Q: The target is an MGMT family protein from a Bryobacteraceae bacterium: MKLEEFRAIVRCIERGQVMTYAQVAAAAGYPTGARQVVWSLKACPPDVPWHRVVGKGLEVRLSGLPGLEQITRLELEGWRVRGRKLVRLEEESQSQLKAPRTTRRKNAAKTW

The starting antibody Fv, numbered sequentially along each chain, is: VH: QVQLLESGAELARPGASVKLSCKASGYTFTGYITQWVRQRPGQGLEWIGAILPRSGITRYSQKFKGKATLTADTSSSTASMQLSSLASEDSAVYYCARGNTLIDYWGQGTSVTVSS VL: DIQMTQSPSSLSASLGGKVTITCKANQDIDENVAWYQHKPGKGPRLLIYYAFPLYSGISSRFSGSGSGRDYSFSISNLEPEDAATYYCLQEDDDSVTFGGGTKLEIK

Backbone model:
């Protein structure tokens, strides 16, 4: 079980940055381990910035209260969340010319 | 060191209300979900609900909607639960707990006794 | 609402032995199950989460297994301090559900 290796990668994510579960897994040398990255973040020490790990396409995969807390922490770090997708303010301004509506996922725990 | 210090035992009559408190220390209170669980005598654990202290957003077990009200005071790092319309079946030990996507630390429990 | 049926409700076993406790959900819970130890006068202690991984500092004598609706928890090499009540717990998007508990006695 490579949980501490994943946590070590996540500790390196700086404020205002994110990684996907797959990117964390690949960076730890286990590119098929995205599900185990989820395990490493569910019961991690408080110094692990679990909120900086998101799903493919910069989507918040956690639902319920944990998902709301993740969104809150990310917004405090300079992200804007449209539905469940992260954008930066500069990127949001540029993308407003395309598609104003966002789509939410109902069951984030099943898609990593 | 993470600590959740719960308020003292309560004795109440049926129909009354009580307010239980849970003082957090050793961690950033606003960065974690606070959970409430009870255990009736001779029974298992029952989840009551949870609160995000930063936003005040709550979730309740269906059984406890209208019974329990969760609040949080970020300035004192204290979560509170008010239990209303108390009945004998509400006699239990009530726990507060901390979750970081998972419940990992628990308070010592607060005994509530409802007697006519 | 998700319901967790835990069995057995009580169990007695000898030192050095092995026990297995089960929880069955009324729907698929995609391994979102945790196992807790609860001793009188203390708050519960997290042992296993997401069906399989051990919580930090937990002995490898504890193990979890299962999929879909059916999950198991085992303790090998039983020690006197393993006497406790054990609970499964499921967490979904908006709720948390405990199993009914299993009281383990060491004889």
């Amino acid at each position: 079980m490579k949980l501490e290796e994943f946590r070590a990668i996540v500790r390196c994510i700086e404020r205002g940055q994110v990684m996907t579960y797959a990117q964390v897994a690949a960076a730890a040398g286990y590119p098929t381990g995205a599900r185990q990255v989820v395990w490493s973040l569910k019961a991690c020490p408080p110094d692990v910035p679990w909120h900086r790990v998101v799903g493919k396409g910069l989507e918040v995969r956690l639902s319920g209260l944990p998902g709301l807390e993740q969104i809150t922490r990310l917004e405090l770090e300079g992200w804007r969340v449209r539905g469940r997708k992260l954008v930066r303010l500069e990127e949001e301004s540029q993308s407003q010319l395309k598609a104003p509506r966002t789509t939410r996922r109902k069951n984030a725990a099943k898609t990593w | 060191q993470v600590q959740l210090l719960e308020s003292g035992a309560e004795l109440a009559r049926p129909g009354a209300s009580v307010k239980l408190s849970c003082k957090a220390s050793g961690y950033t209170f606003t960065g974690y979900i606070t959970q409430w669980v009870r255990q009736r005598p001779g029974q298992g654990l029952e989840w009551i609900g949870a609160i995000l202290p930063r936003s005040g957003i709550t979730r309740y077990s269906q059984k406890f909607k209208g019974k329990a009200t969760l609040t949080a005071d970020t300035s004192s790092s204290t979560a509170s639960m008010q239990l209303s319309s108390l009945a004998s079946e509400d006699s239990a030990v009530y726990y507060c707990a901390r979750g970081n996507t998972l419940i990992d630390y628990w308070g010592q429990g607060t005994s509530v006794t409802v007697s006519s | 609402d998700i319901q967790m049926t835990q069995s057995p409700s009580s169990l007695s076993a000898s030192l050095g032995g092995k026990v297995t406790i089960t929880c069955k959900a009324n729907q698929d819970i995609d391994e979102n199950v945790a196992w807790y130890q609860h001793k009188p006068g203390k708050g519960p202690r997290l042992l296993i989460y997401y069906a399989f991984p051990l919580y930090s500092g937990i002995s490898s004598r504890f193990s979890g297994s299962g999929s879909g609706r059916d999950y198991s928890f085992s303790i090998s090499n039983l020690e006197p301090e393993d006497a406790a009540t054990y609970y499964c717990l499921q967490e979904d998007d908006d709720s948390v559900t405990f199993g009914g508990g299993t009281k383990l006695e060491i004889k």

A: All structures and outcomes here are model predictions, untested by experiment.

Q: Do glutamate in place of heavy Arg59 and methionine in place of heavy Thr101 together strengthen, weaken or preserve binding?

A: They weaken it sharply, by this estimate. Arg59 in CDR-H2 rests against target Leu65, while Thr101 in CDR-H3 touches target Leu62 and hydrogen-bonds to the Lys42 backbone. The variant cannot be placed reliably, and either replacement could be responsible. The starting design remains the baseline.

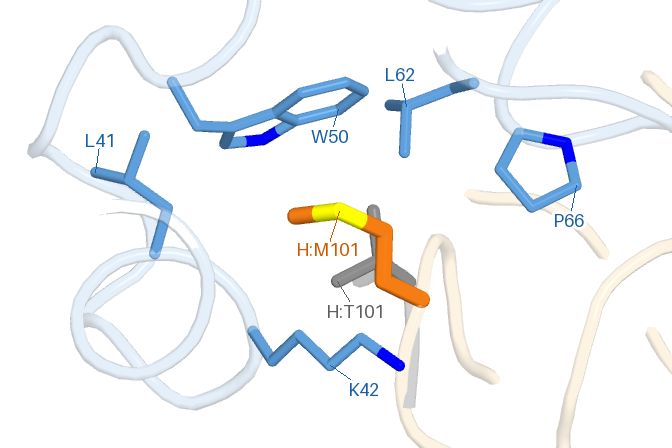
Methionine (orange) in place of heavy Thr101 (gray), with target Lys42, Trp50 and Leu62 (blue). Each close-up shows one of several predicted models, with close polar atoms joined by dashes; only those that persist from model to model count as bonds in the text.

Q: Claim: with aspartate in place of light Glu31, the variant and the baseline bind about equally. True or false?

A: True, as predicted. Either acid at this CDR-L1 position forms a salt bridge with target Arg35, so the shorter reach appears sufficient. Light Tyr50 also picks up target Val38, but the baseline stays.

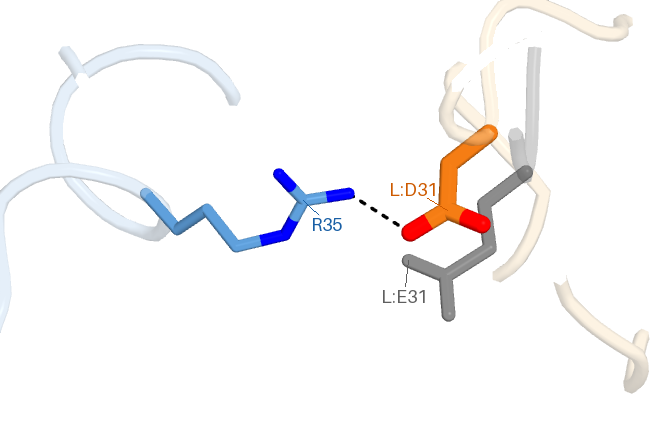
Aspartate in place of light Glu31, with target Arg35.

Q: Is the variant with phenylalanine in place of heavy Thr101 a poorer binder?

A: No, it is predicted to bind better. Threonine's hydrogen bond goes, but the ring lies against target Lys42, Trp50, Leu62 and Pro66, and heavy Tyr32 gains target Pro46. Covering this largely nonpolar patch probably outweighs the lost bond. This becomes the baseline.

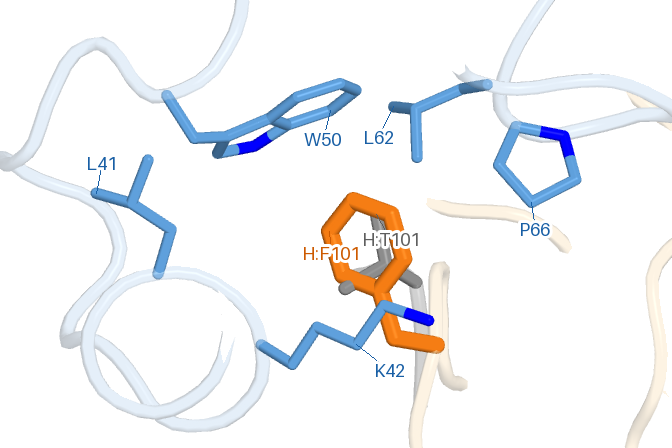
Phenylalanine in place of heavy Thr101, with target Lys42, Trp50, Leu62 and Pro66.

Q: Can I order arginine in place of light Pro53 without worrying about losing binding?

A: No, predicted binding drops, so proline stays. Both residues touch target Trp39 from CDR-L2, leaving the loss unexplained by contacts. Proline's rigidity may help shape the loop.

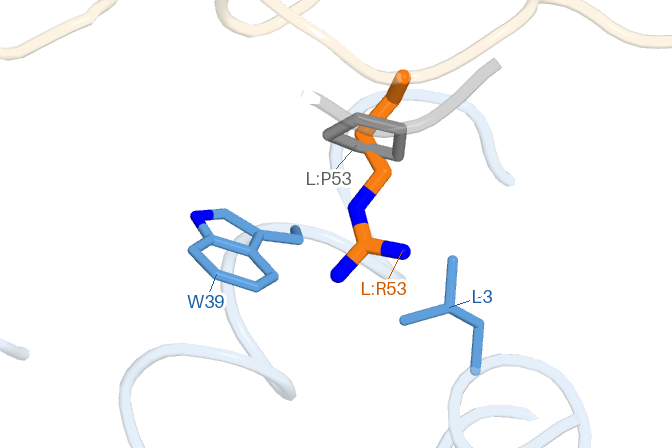
Arginine in place of light Pro53, with target Leu3 and Trp39.

Q: Should I prioritize threonine in place of heavy Leu52 together with phenylalanine in place of light Tyr49?

A: No, computed binding falls, and neither is kept. Leu52 in CDR-H2 reaches target Leu65, Leu68 and Glu69; the smaller threonine retains only Leu65, although heavy Pro53 now meets Glu69. At light framework position 49, either ring touches target Trp39 and Ala43. Thinner packing at 52 is a plausible cause, but the two effects are not separated.

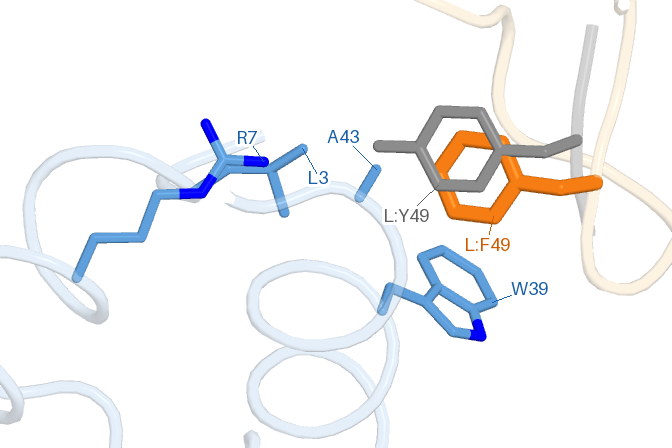
Phenylalanine in place of light Tyr49, with target Arg7, Trp39 and Ala43.

Q: What is your best estimate for aspartate in place of heavy Gly31: stronger, weaker or unchanged binding?

A: Stronger, by this estimate. This CDR-H1 position already hydrogen-bonds to target Arg73 through its backbone. Aspartate keeps that bond and adds a salt bridge to the same arginine, which likely explains the gain. It joins the baseline.

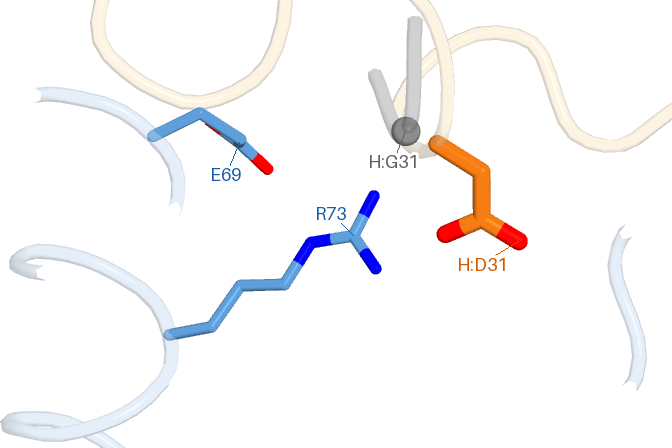
Aspartate in place of heavy Gly31, with target Glu69 and Arg73.

Q: Claim: tryptophan in place of heavy Thr30 leaves binding about the same. True or false?

A: True in the model. Both residues only graze target Glu69 from CDR-H1, so the large ring seems to find little to cover. Light Tyr49 gains packing and a hydrogen bond with target Trp39, without a net benefit. Threonine stays.

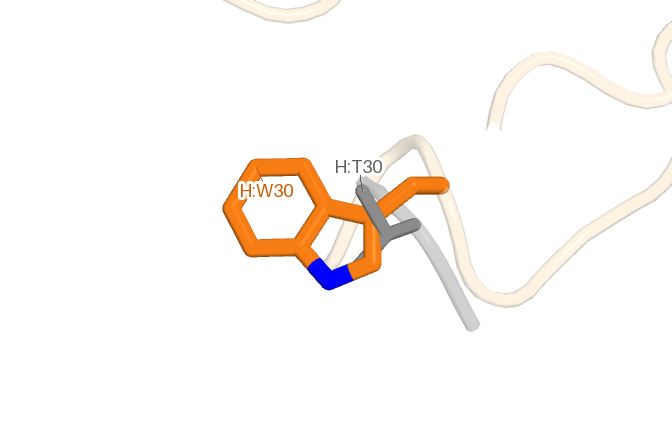
Tryptophan in place of heavy Thr30, with no target residue near enough to draw.

Q: Does glycine in place of light Asp30 make a poorer binder?

A: No, an equivalent one is predicted. In this baseline the CDR-L1 aspartate has no consistent partner on the target, nor does glycine, so there is apparently little to lose. Aspartate is retained.

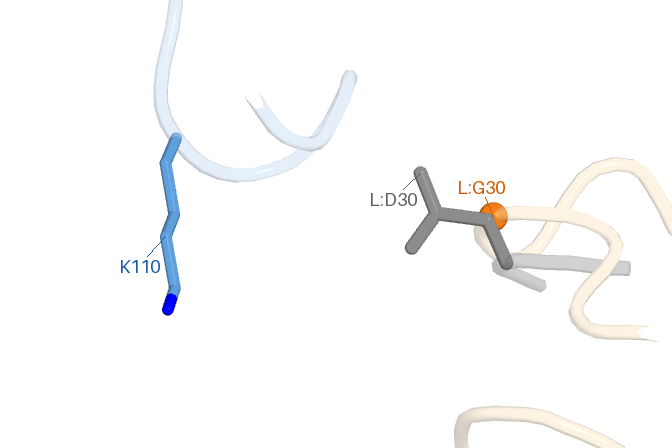
Glycine in place of light Asp30, with target Lys110.

Q: Can I order glycine in place of light Asp93 without risking binding?

A: Yes, binding is expected to improve. Asp93 in CDR-L3 touches and hydrogen-bonds to target Ser63. Glycine instead makes a backbone-to-backbone hydrogen bond with target Leu65, while light Asp92 takes up Ser63 through a backbone hydrogen bond. Removing the side chain may let the main chains settle together. This is the new baseline.

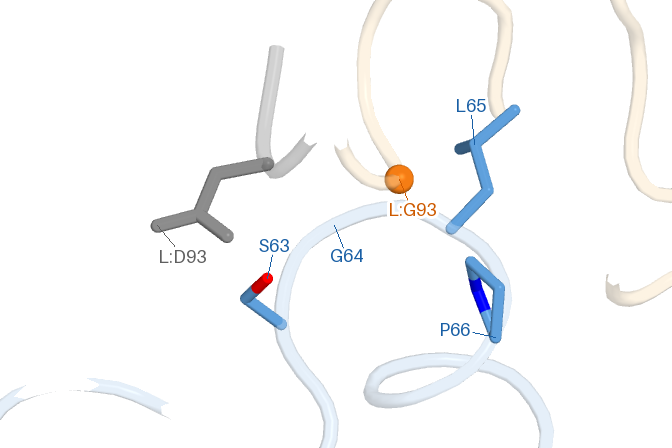
Glycine in place of light Asp93, with target Ser63, Gly64 and Leu65.

Q: Should lysine in place of heavy Arg54, combined with tryptophan in place of heavy Arg59, be a priority?

A: No, predicted binding falls steeply. Arg54 in CDR-H2 forms a salt bridge with target Glu69 and touches Thr72, despite the like charge of Arg73 nearby; Arg59 lies against target Leu65. The variant has no dependable binding geometry, so the damage cannot be traced to either replacement. Both arginines stay.

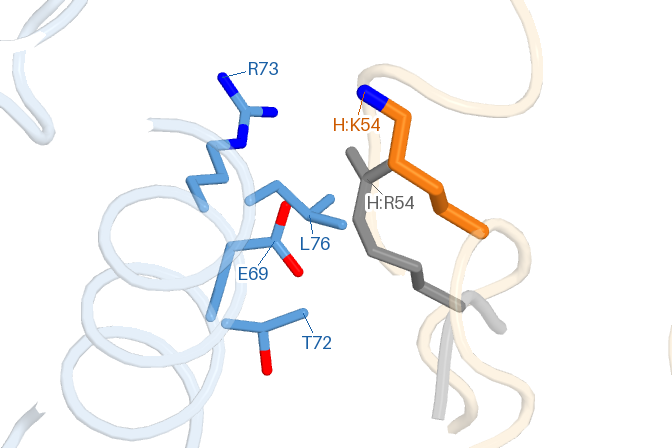
Lysine in place of heavy Arg54, with target Glu69, Thr72 and Arg73.

Q: Would you estimate that tryptophan in place of light Tyr50 strengthens, weakens or preserves binding?

A: Preserves it, by this estimate. The CDR-L2 tyrosine touches target Trp39, and tryptophan also spreads over Arg35, Val38 and Lys42. However, light Asn32 loses its hydrogen bond to target Lys42, perhaps cancelling the extra packing. The baseline stands.

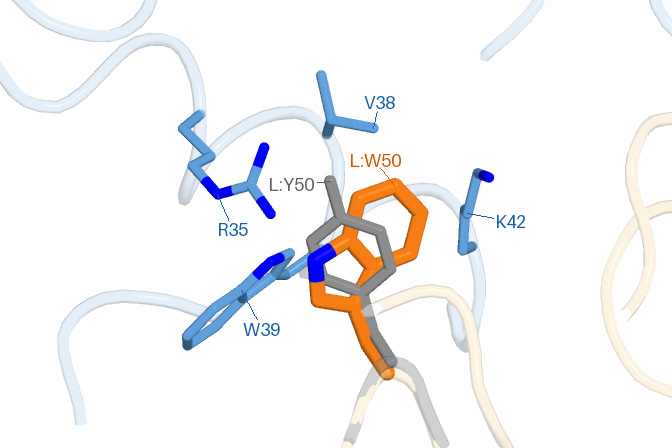
Tryptophan in place of light Tyr50, with target Arg35, Val38, Trp39 and Lys42.

Q: Claim: glycine in place of heavy Phe101 plus leucine in place of light Asp30 binds about as well as the baseline. True or false?

A: True, according to the prediction. Glycine gives up the ring's packing and merely brushes target Lys42 and Pro66, and light Asn32 loses its bond to Lys42. Leucine, like aspartate, finds no lasting contact. The contacts do not explain why binding holds, but the ring appears dispensable in this combination. Neither replacement is kept.

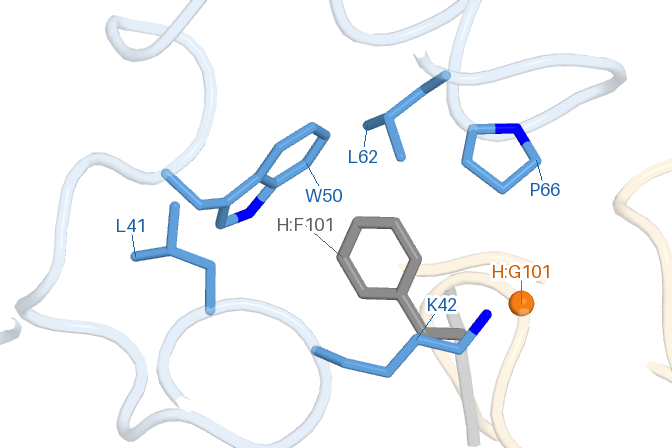
Glycine in place of heavy Phe101, with target Lys42, Trp50, Leu62 and Pro66.

Q: Is the variant with isoleucine in place of heavy Leu52 and valine in place of heavy Leu102 a poorer binder?

A: No, it is modelled as a better one, and both are carried forward. Isoleucine keeps leucine's contacts with target Leu65 and Glu69. Valine in CDR-H3 keeps target Ala43 but loses Lys42. Heavy Tyr32 gains target Pro46, while heavy Asp31 stops packing against target Arg73. These beta-branched side chains may seat the loops better, but the contacts offer no clear reason, and neither earns credit alone.

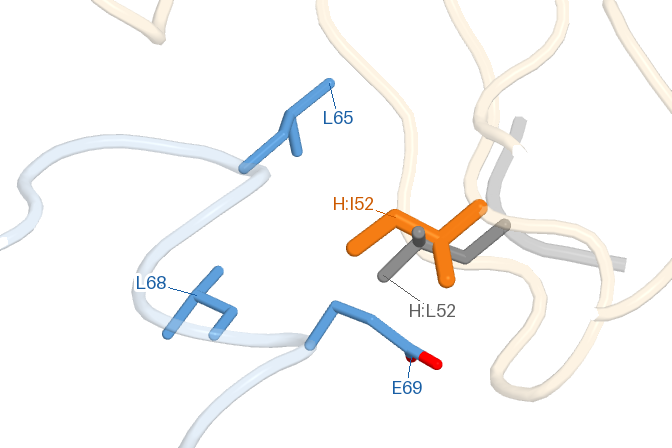
Isoleucine in place of heavy Leu52, with target Leu65, Leu68 and Glu69.

Q: Can I order glycine in place of light Phe52 without fear of losing binding?

A: Yes, predicted binding holds steady. Target Trp39 loses contact with both this CDR-L2 position and light Tyr49. Its other neighbors, light Tyr50 and Pro53, may suffice. With nothing gained, phenylalanine stays.

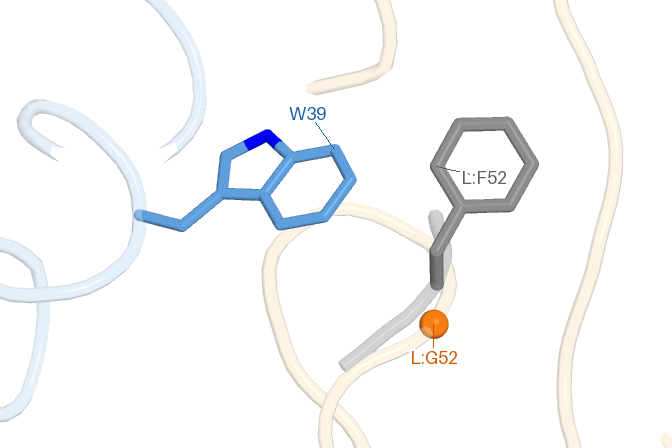
Glycine in place of light Phe52, with target Trp39.

Q: Should I prioritize tyrosine in place of heavy Phe101?

A: No, computed binding falls a long way. Tyrosine still touches target Lys42, Leu62 and Pro66 but loses Trp50. Heavy Asp31 regains a salt bridge to target Arg73 and heavy Val102 reaches target Lys42, without rescuing it. Since glycine is tolerated here in a paired variant, a poorly accommodated hydroxyl seems a likelier cause than lost packing alone. Phenylalanine remains.

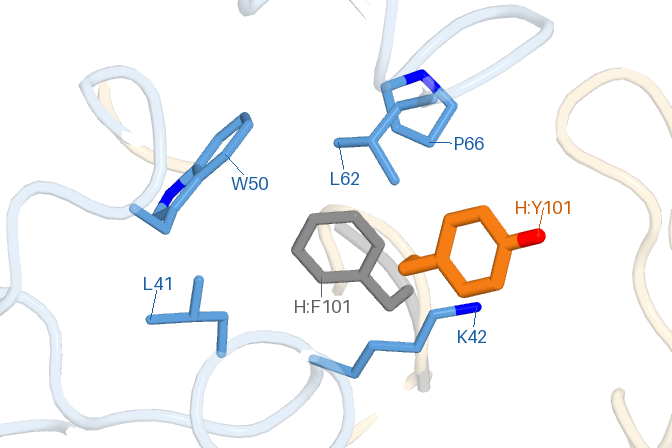
Tyrosine in place of heavy Phe101, with target Lys42, Trp50, Leu62 and Pro66.

Q: By your estimate, does tyrosine in place of light Glu31 strengthen, weaken or preserve binding?

A: It is predicted to preserve it. The salt bridge to target Arg35 disappears, and tyrosine finds no regular partner. Elsewhere, heavy Arg54 gains target Thr72 and light Pro53 gains target Leu3, while light Tyr49 loses target Trp39. The bridge seems to be optional, though glutamate stays.

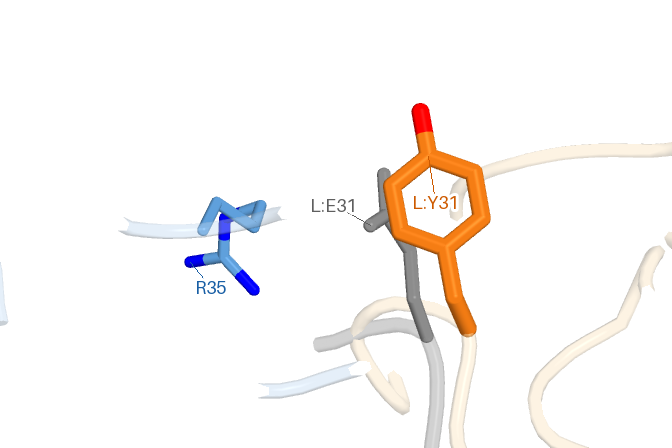
Tyrosine in place of light Glu31, with target Arg35.

Q: Which design is best overall?

A: The one carrying heavy Asp31, Ile52, Phe101 and Val102 with light Gly93. It is predicted to bind far better than the start, with a confidently modelled interface.

Its sequence is: VH: QVQLLESGAELARPGASVKLSCKASGYTFTDYITQWVRQRPGQGLEWIGAIIPRSGITRYSQKFKGKATLTADTSSSTASMQLSSLASEDSAVYYCARGNFVIDYWGQGTSVTVSS VL: DIQMTQSPSSLSASLGGKVTITCKANQDIDENVAWYQHKPGKGPRLLIYYAFPLYSGISSRFSGSGSGRDYSFSISNLEPEDAATYYCLQEDGDSVTFGGGTKLEIK

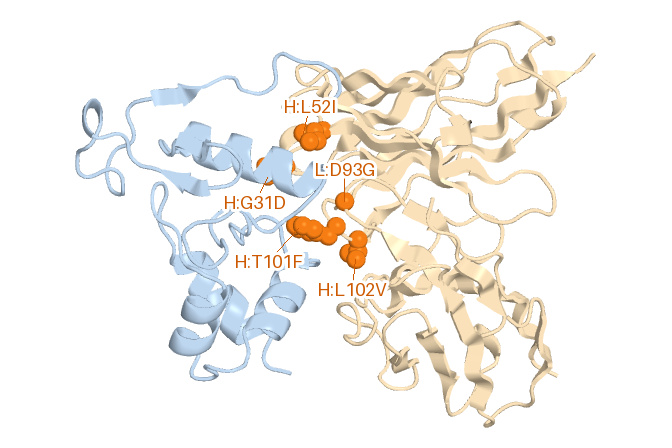
The final complex, with the target pale blue, the binder pale orange and side chains differing from the start as orange spheres.

Q: What does this target want from a binder?

A: The predictions favor nonpolar packing around target Trp50, Leu62, Leu65 and Pro66. Heavy 101 does better with phenylalanine than threonine, although glycine is tolerated in one pairing. Heavy Ile33 and Ile52 cover target Leu65, and Ile52 is favored together with heavy Val102, which meets target Ala43.

On the polar side, they favor aspartate at heavy 31 facing target Arg73, though only its backbone bond persists in the final model, and glycine at light 93 for backbone pairing with target Leu65. Light Tyr49, Tyr50, Phe52 and Pro53 surround target Trp39, with some latitude at 50 and 52. Heavy 30 and light 30 and 31 also tolerate the changes tried.

The predictions argue against tyrosine at heavy 101, arginine at light 53, and heavy Thr52 combined with light Phe49. They also support keeping heavy Arg54, which pairs with target Glu69, and heavy Arg59, which lies on target Leu65, although the evidence for both comes only from double replacements.